The binder covered a patch of β-strands and adjoining loops on the SmpA/OmlA family protein of Sulfurirhabdus autotrophica, where nonpolar side chains lay among charged ones. It was a 64-residue minibinder that met this surface through its first and third helices. All structures and effects on binding came from computation, and none was measured.

Target sequence: MSYYTVTMAAEIPFEKFRILDDGMSVAEVVLLAGEPDRETHVQSHRWVSRKIWYYIPKDRSGWLTTITFDNNGRVFSIERVKP

Starting binder: MSKDELYRNATVAVADVALEAAGGNARFRRRLYEIKRLAENGEGSPKELLDEAMYVYYDILEAQ

Folding the sequences together gives this model.
């Protein structure tokens, strides 16, 4: 009955964060880090739209990880934030 | 994207996830909508708003 899948998917451990890299595909990110908690889209300029994934920690010890993808579905930037 | 935009966008994303978890709890929902409004309008400190959204989310999770 107890099943803690959300915690594993919600935060990226630092060891996996170190391995995430620019240019990775969406599928590679899912294999390494799992599905994000939230996906948004931001219109950067003119015809550039970027997909942003948020990995939200489930307790106060974790870090928020934001992954931005370019229009080709490749990691453009990775940010980690401690609130 | 600027640092401020990163924080404000993250604040809105966290608040939306927290709203999904809050269910019908009016107190949590009211606070989350206010945090979103401030972030979207460029008001307040971006980092402090993100901190607050995260802590509201944690309070919701702990209340469950």
């Amino acid at each position: 009955m107890s099943y803690y899948t959300v915690t594993m998917a919600a935060e990226i451990p630092f060891e996996k964060f170190r391995i995430l890299d620019d240019g990775m595909s969406v599928a590679e990110v899912v294999l390494l880090a799992g599905e994000p908690d939230r996906e948004t889209h931001v219109q950067s300029h003119r015809w550039v739209s970027r997909k942003i994934w948020y990995y939200i920690p489930k307790d106060r010890s974790g870090w928020l990880t934001t992954i931005t993808f370019d229009n080709n579905g490749r990691v453009f930037s990775i940010e980690r934030v401690k609130p | 994207m600027s640092k401020d935009e990163l924080y404000r966008n993250a604040t809105v994303a966290v608040a939306d996830v927290a709203l999904e978890a809050a269910g019908g709890n009016a107190r949590f929902r009211r606070r989350l909508y206010e945090i979103k409004r401030l972030a979207e309008n460029g008001e307040g400190s971006p980092k402090e708003l993100l901190d607050e959204a995260m802590y509201v989310y944690y309070d919701i999770l702990e209340a469950q």

Each candidate was made from, and compared with, the best design so far, called the reference.

The first candidate carried K47S in helix 3, where Lys47 grazed target Lys82 and Pro83. Our model suggested that the replacement did not affect recognition, and it was not kept. Ser47 made no lasting contact, so the lysine had probably contributed little.

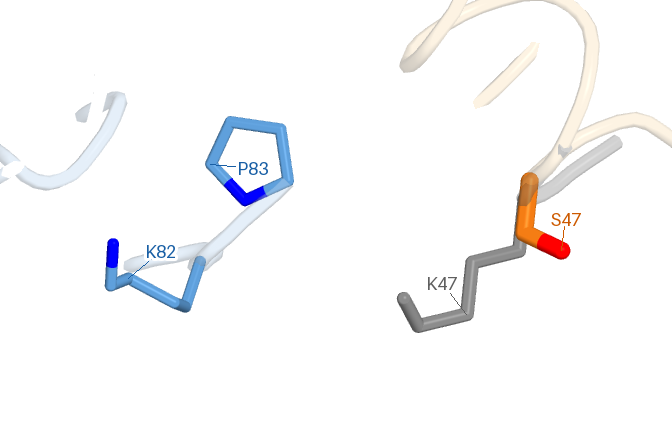
K47S beside target Lys82 and Pro83, with the old side chain gray, the new one orange and target residues blue. Here and below, any dashes link polar atoms that lie close in one sampled model; some don't hold up in repeat predictions, and the text doesn't count them.

Y7M and D59Q replaced a helix 1 tyrosine resting on target Val81 and a helix 3 aspartate paired with target Arg60. With both in place, the target was predicted to be engaged about as well as by the reference, which stood. Both contacts disappeared, as did the salt bridge from binder Glu62 to Arg60, suggesting that these interactions were dispensable.

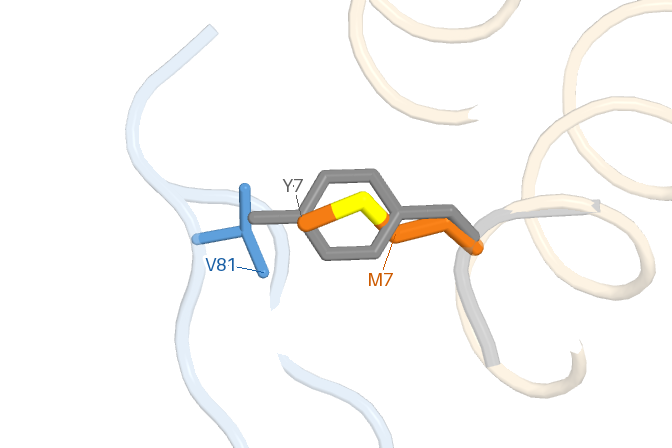
Y7M beside target Val81.

S45D altered a loop serine that had no steady partner on the target. With this replacement, predicted binding held steady, and the reference was retained. Asp45 also found no partner, which probably explained the indifference.

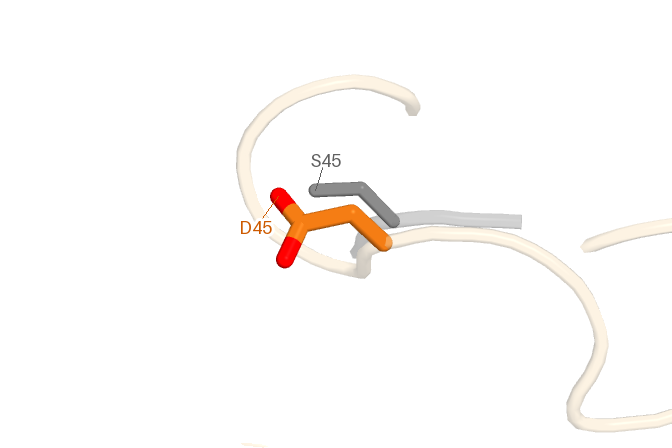
S45D, with no target residue near enough to show.

A13G removed a helix 1 methyl group that lay against target Arg38 and Tyr54. Modelled binding by this variant trailed that of the reference by a wide margin. The binder could not be placed reliably; glycine may have both sacrificed packing and destabilized the helix.

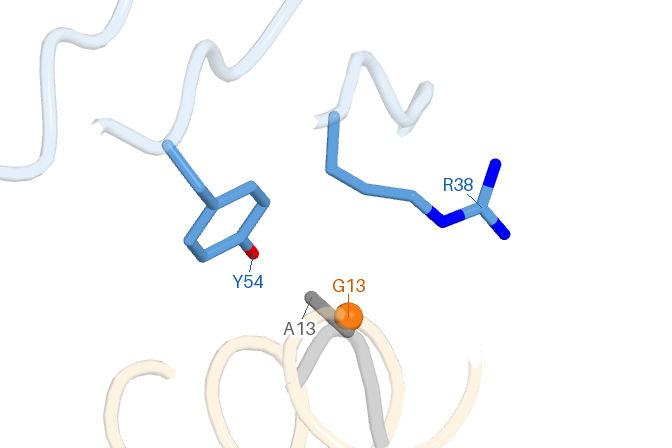
A13G beside target Arg38 and Tyr54.

M54W and Y58D came together in helix 3. Met54 had touched target Pro57 and Pro83, while Tyr58 lay along target Lys58, Asp59 and Arg60 and hydrogen-bonded to the Asp59 backbone. The pair was predicted to make a far looser binder, and was discarded. No dependable pose emerged, and crowding by tryptophan could not be separated from loss of the tyrosine ring.

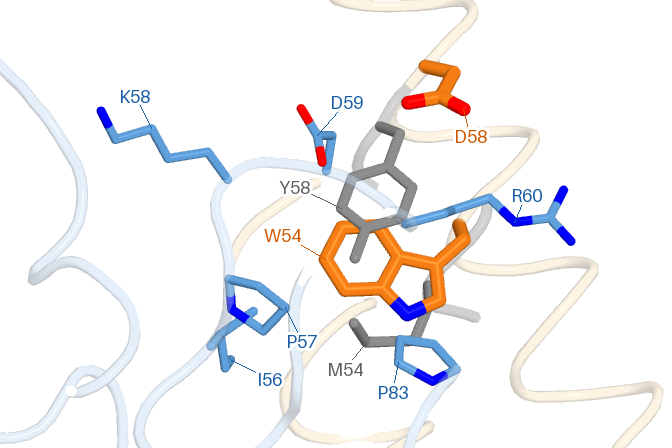
M54W and Y58D beside target Ile56 through Arg60 and Pro83.

A13W put an indole in place of the alanine facing target Arg38 and Tyr54. Our model suggested that this greatly hindered recognition. The complex had no trustworthy arrangement, plausibly because the ring could not fit between helix and sheet.

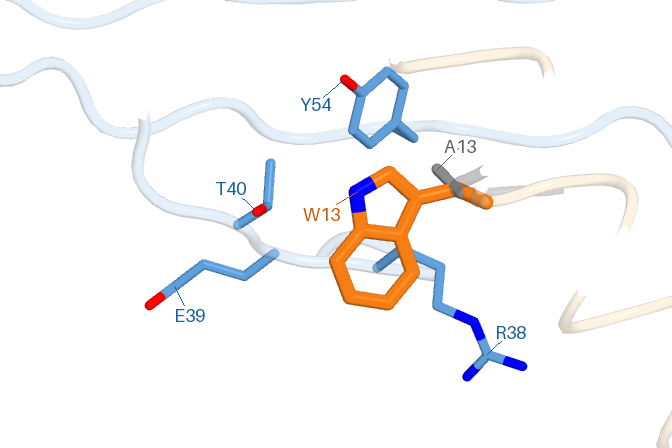
A13W beside target Arg38, Glu39, Thr40 and Tyr54.

D16N neutralized a helix 1 aspartate that leaned on target Arg38 and formed a salt bridge with it. In the prediction, this candidate engaged the target about as well as the reference, which it did not displace. Asn16 only brushed Arg38, while binder Lys47 gained a hydrogen bond to the backbone of target Lys82, possibly offsetting the loss.

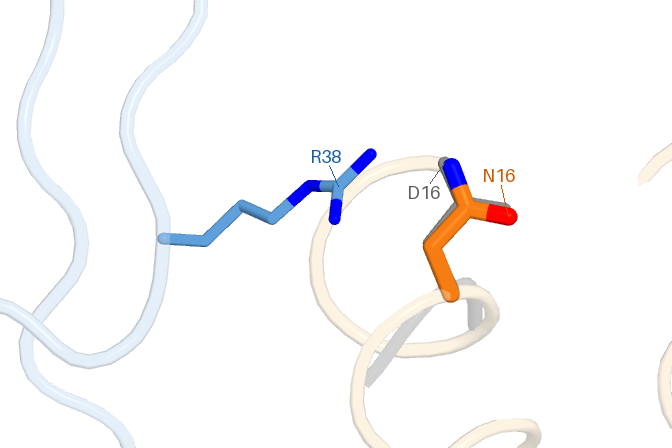
D16N beside target Arg38.

A13L introduced a branched aliphatic side chain where alanine met target Arg38 and Tyr54. With leucine, computed binding weakened sharply, and alanine stayed. No convincing pose was found, suggesting that added hydrophobicity could not compensate for added bulk.

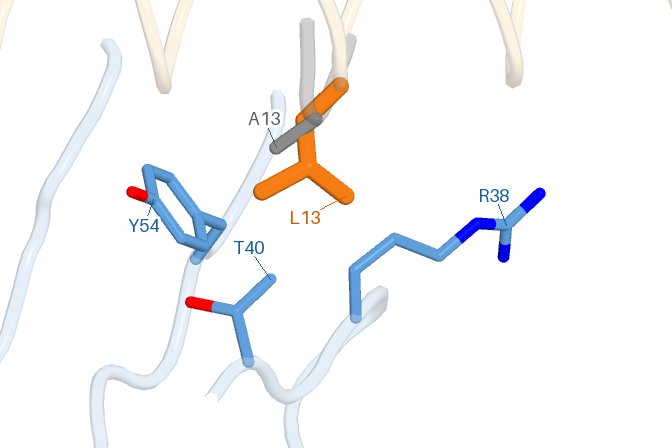
A13L beside target Arg38, Thr40 and Tyr54.

V14G and K47R changed a helix 1 valine seated on target Ile56 and the lysine skimming target Lys82 and Pro83. Predicted binding fell far behind that of the reference. The new contacts could not be assigned. Glycine was the likelier cause, since it removes packing and loosens helices, but it was not tested alone.

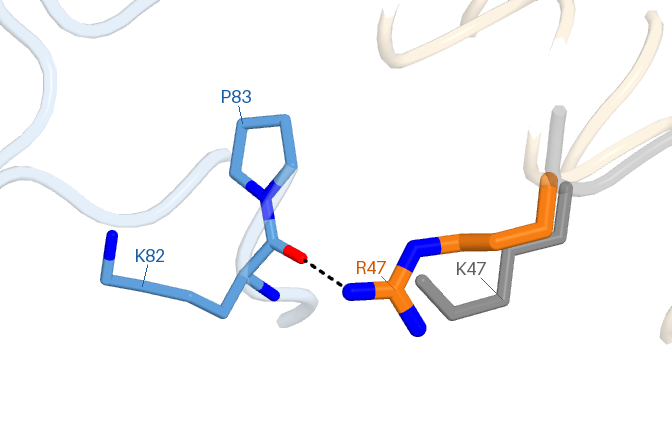
K47R beside target Lys82 and Pro83.

N9F and K47D replaced two lightly engaged residues, Asn9 in helix 1 near target Val42 and Tyr54, and Lys47 near target Lys82 and Pro83. The pair was expected to make a tighter binder, and this candidate became the reference. Phe9 settled against target Val42 and Trp47, whereas Asp47 held no stable contact. The new nonpolar packing offered a plausible reason, although neither replacement was isolated.

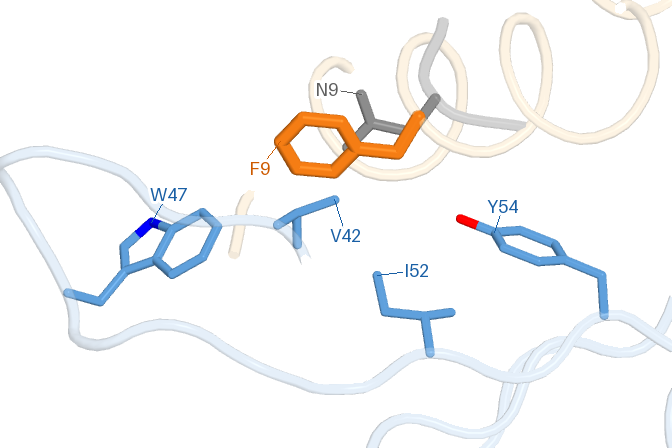
N9F beside target Val42, Trp47, Ile52 and Tyr54.

A13L was then made in this new background, where Ala13 rested on target Tyr54. Our model suggested that it severely impaired recognition, and it was dropped. Again the binder had no reliable placement, consistent with too little room for leucine.

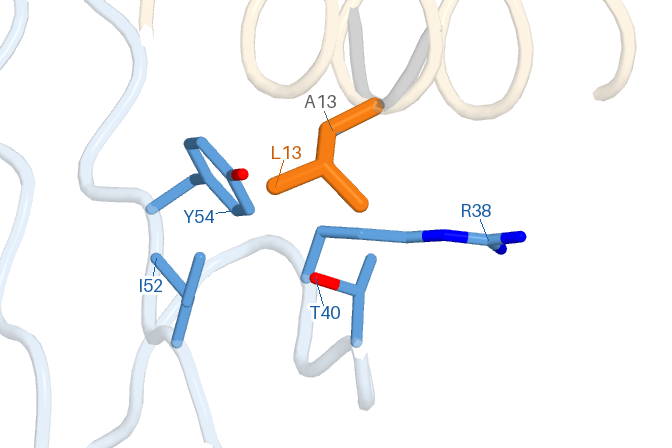
A13L laid onto the earlier design's pose, beside target Arg38, Thr40, Ile52 and Tyr54.

Y58D alone replaced the ring that spanned target Pro57 through Arg60 and hydrogen-bonded to that loop's backbone. With it in place, modelled engagement was far worse than for the reference. Asp58 scarcely reached the loop, binder Phe9 lost target Trp47, and binder Tyr57 lost target Lys58. A short carboxylate apparently could not substitute for a broad ring, even beside basic residues.

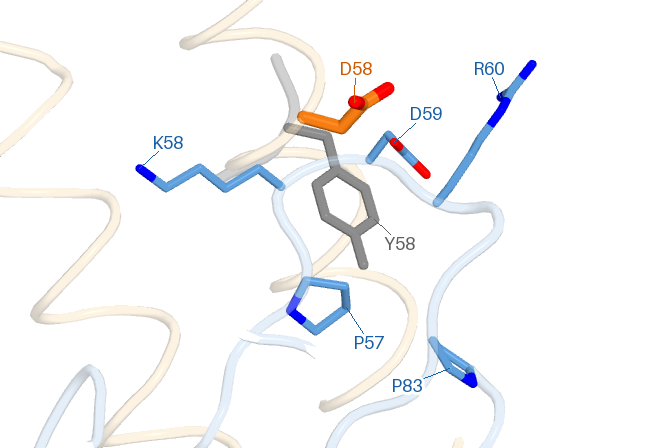
Y58D beside target Pro57 through Arg60 and Pro83.

Y58W exchanged the same loop-contacting tyrosine for tryptophan. With this replacement, predicted binding improved greatly, and the candidate became the reference. Trp58 covered target Lys58, Asp59 and Arg60, reached Pro83, and hydrogen-bonded to the backbone of Pro57 instead of Asp59. The larger indole probably bridged the loop and the target's C-terminal proline while still supplying a hydrogen-bond donor.

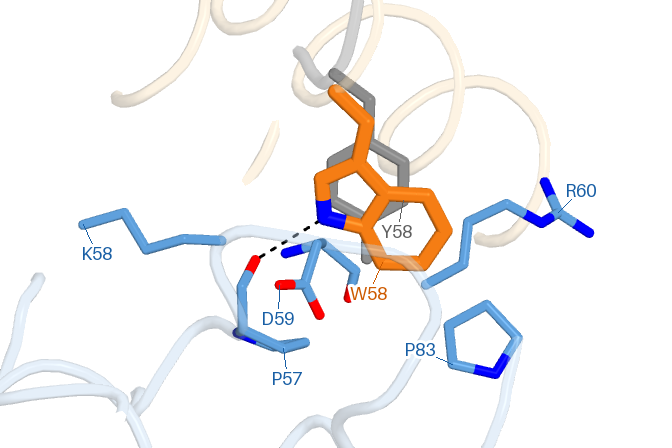
Y58W beside target Pro57 through Arg60 and Pro83.

D51F changed a helix 3 aspartate lying against target Pro83. Computed binding by the variant surpassed that of the reference, and the replacement was carried forward. Phe51 kept the Pro83 contact, while binder Met54 traded target Ile56 for Leu64. An aromatic face likely suited the nonpolar proline ring better than a carboxylate did.

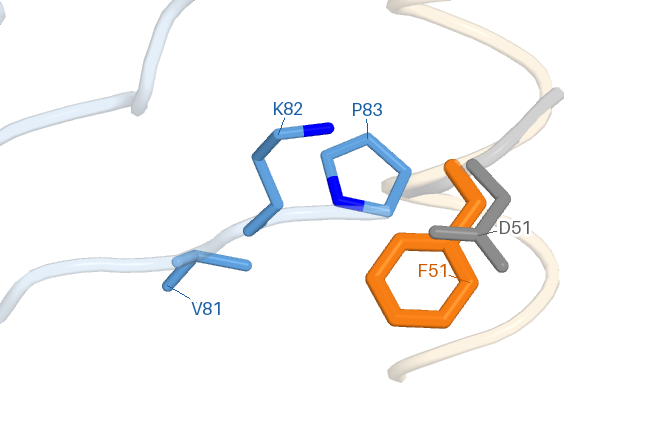
D51F beside target Val81, Lys82 and Pro83.

Q64M altered the binder's C-terminal glutamine, which had no persistent target contact. It was predicted to make the binder neither tighter nor looser, and was not adopted. Met64 likewise remained unengaged, presumably lying outside the working interface.

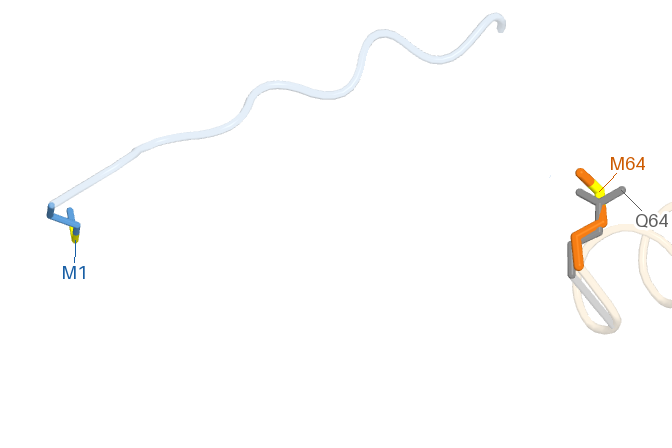
Q64M beside target Met1.

F9D replaced the ring lying on target Val42 and Trp47. Our model suggested that recognition was essentially unchanged, so Phe9 remained. Asp9 hydrogen-bonded to target Thr40 and Tyr54 and touched Thr40 and Val42. Binder Met1 shifted from target Trp47 to Val42, binder Leu6 moved from target Glu79 to Thr66, and the backbone of binder Ala10 gained a hydrogen bond to Tyr54. Polar contacts and this resettling may have balanced the lost aromatic packing.

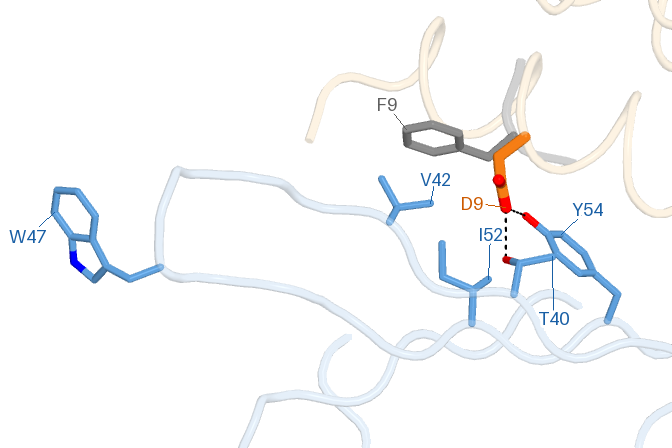
F9D beside target Thr40, Val42, Trp47, Ile52 and Tyr54.

Y55D and W58F changed a helix 3 tyrosine touching target Pro83 and the tryptophan linking that proline to the Pro57 loop. With both in place, the target was predicted to be engaged less well than by the reference. Phe58 preserved the packing but lacked the backbone hydrogen bond. Binder Asp55 and Glu62 formed salt bridges with target Arg60, as did binder Lys3 with target Glu79. These apparently did not repay the lost hydrogen bond or tyrosine packing, although the two replacements could not be judged separately.

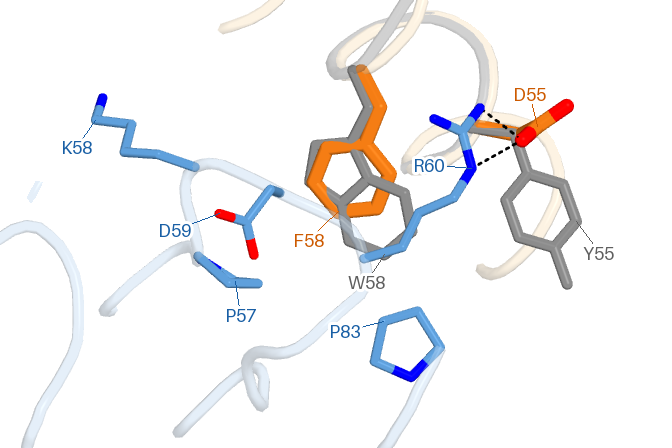
W58F and Y55D beside target Pro57 through Arg60 and Pro83.

The best design overall combined N9F, K47D, D51F and Y58W. It was predicted to bind far better than the starting binder, with a confidently modelled interface.

Final binder: MSKDELYRFATVAVADVALEAAGGNARFRRRLYEIKRLAENGEGSPDELLFEAMYVYWDILEAQ

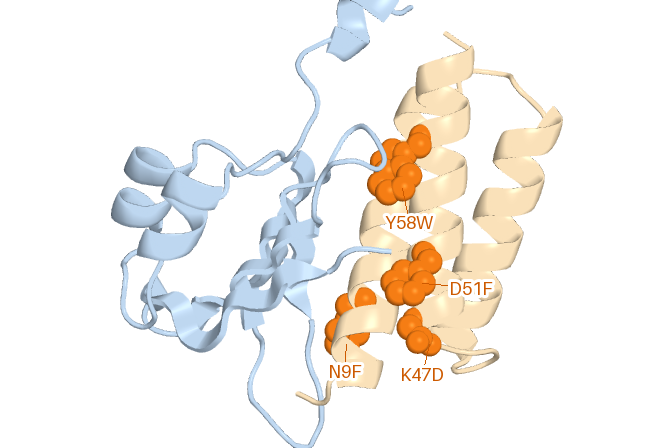
The final complex, with the target pale blue, the binder pale orange and side chains differing from the start as orange spheres.

Taken together, the predictions favored a close fit of helix 1 against the target's sheet, with binder Ala10 and Ala13 on target Tyr54, and binder Val14 and Val17 on neighboring target Ile56. Position 13 called for alanine, as glycine, leucine and tryptophan all fared far worse. Position 9 accepted either phenylalanine for packing or aspartate for hydrogen bonding.

On helix 3, the predictions favored aromatic rings around the target's prolines: phenylalanine at 51 against Pro83 and, above all, tryptophan at 58, which combined broad packing with a hydrogen bond to the Pro57 backbone. Salt bridges to target Arg38 and Arg60 seemed less important where tested, and single replacements at binder positions 45, 47 and 64 changed little. The predictions argued against resizing Ala13 or placing aspartate at 58 and, less certainly, against glycine at 14 or giving up the hydrogen-bond donor at 58.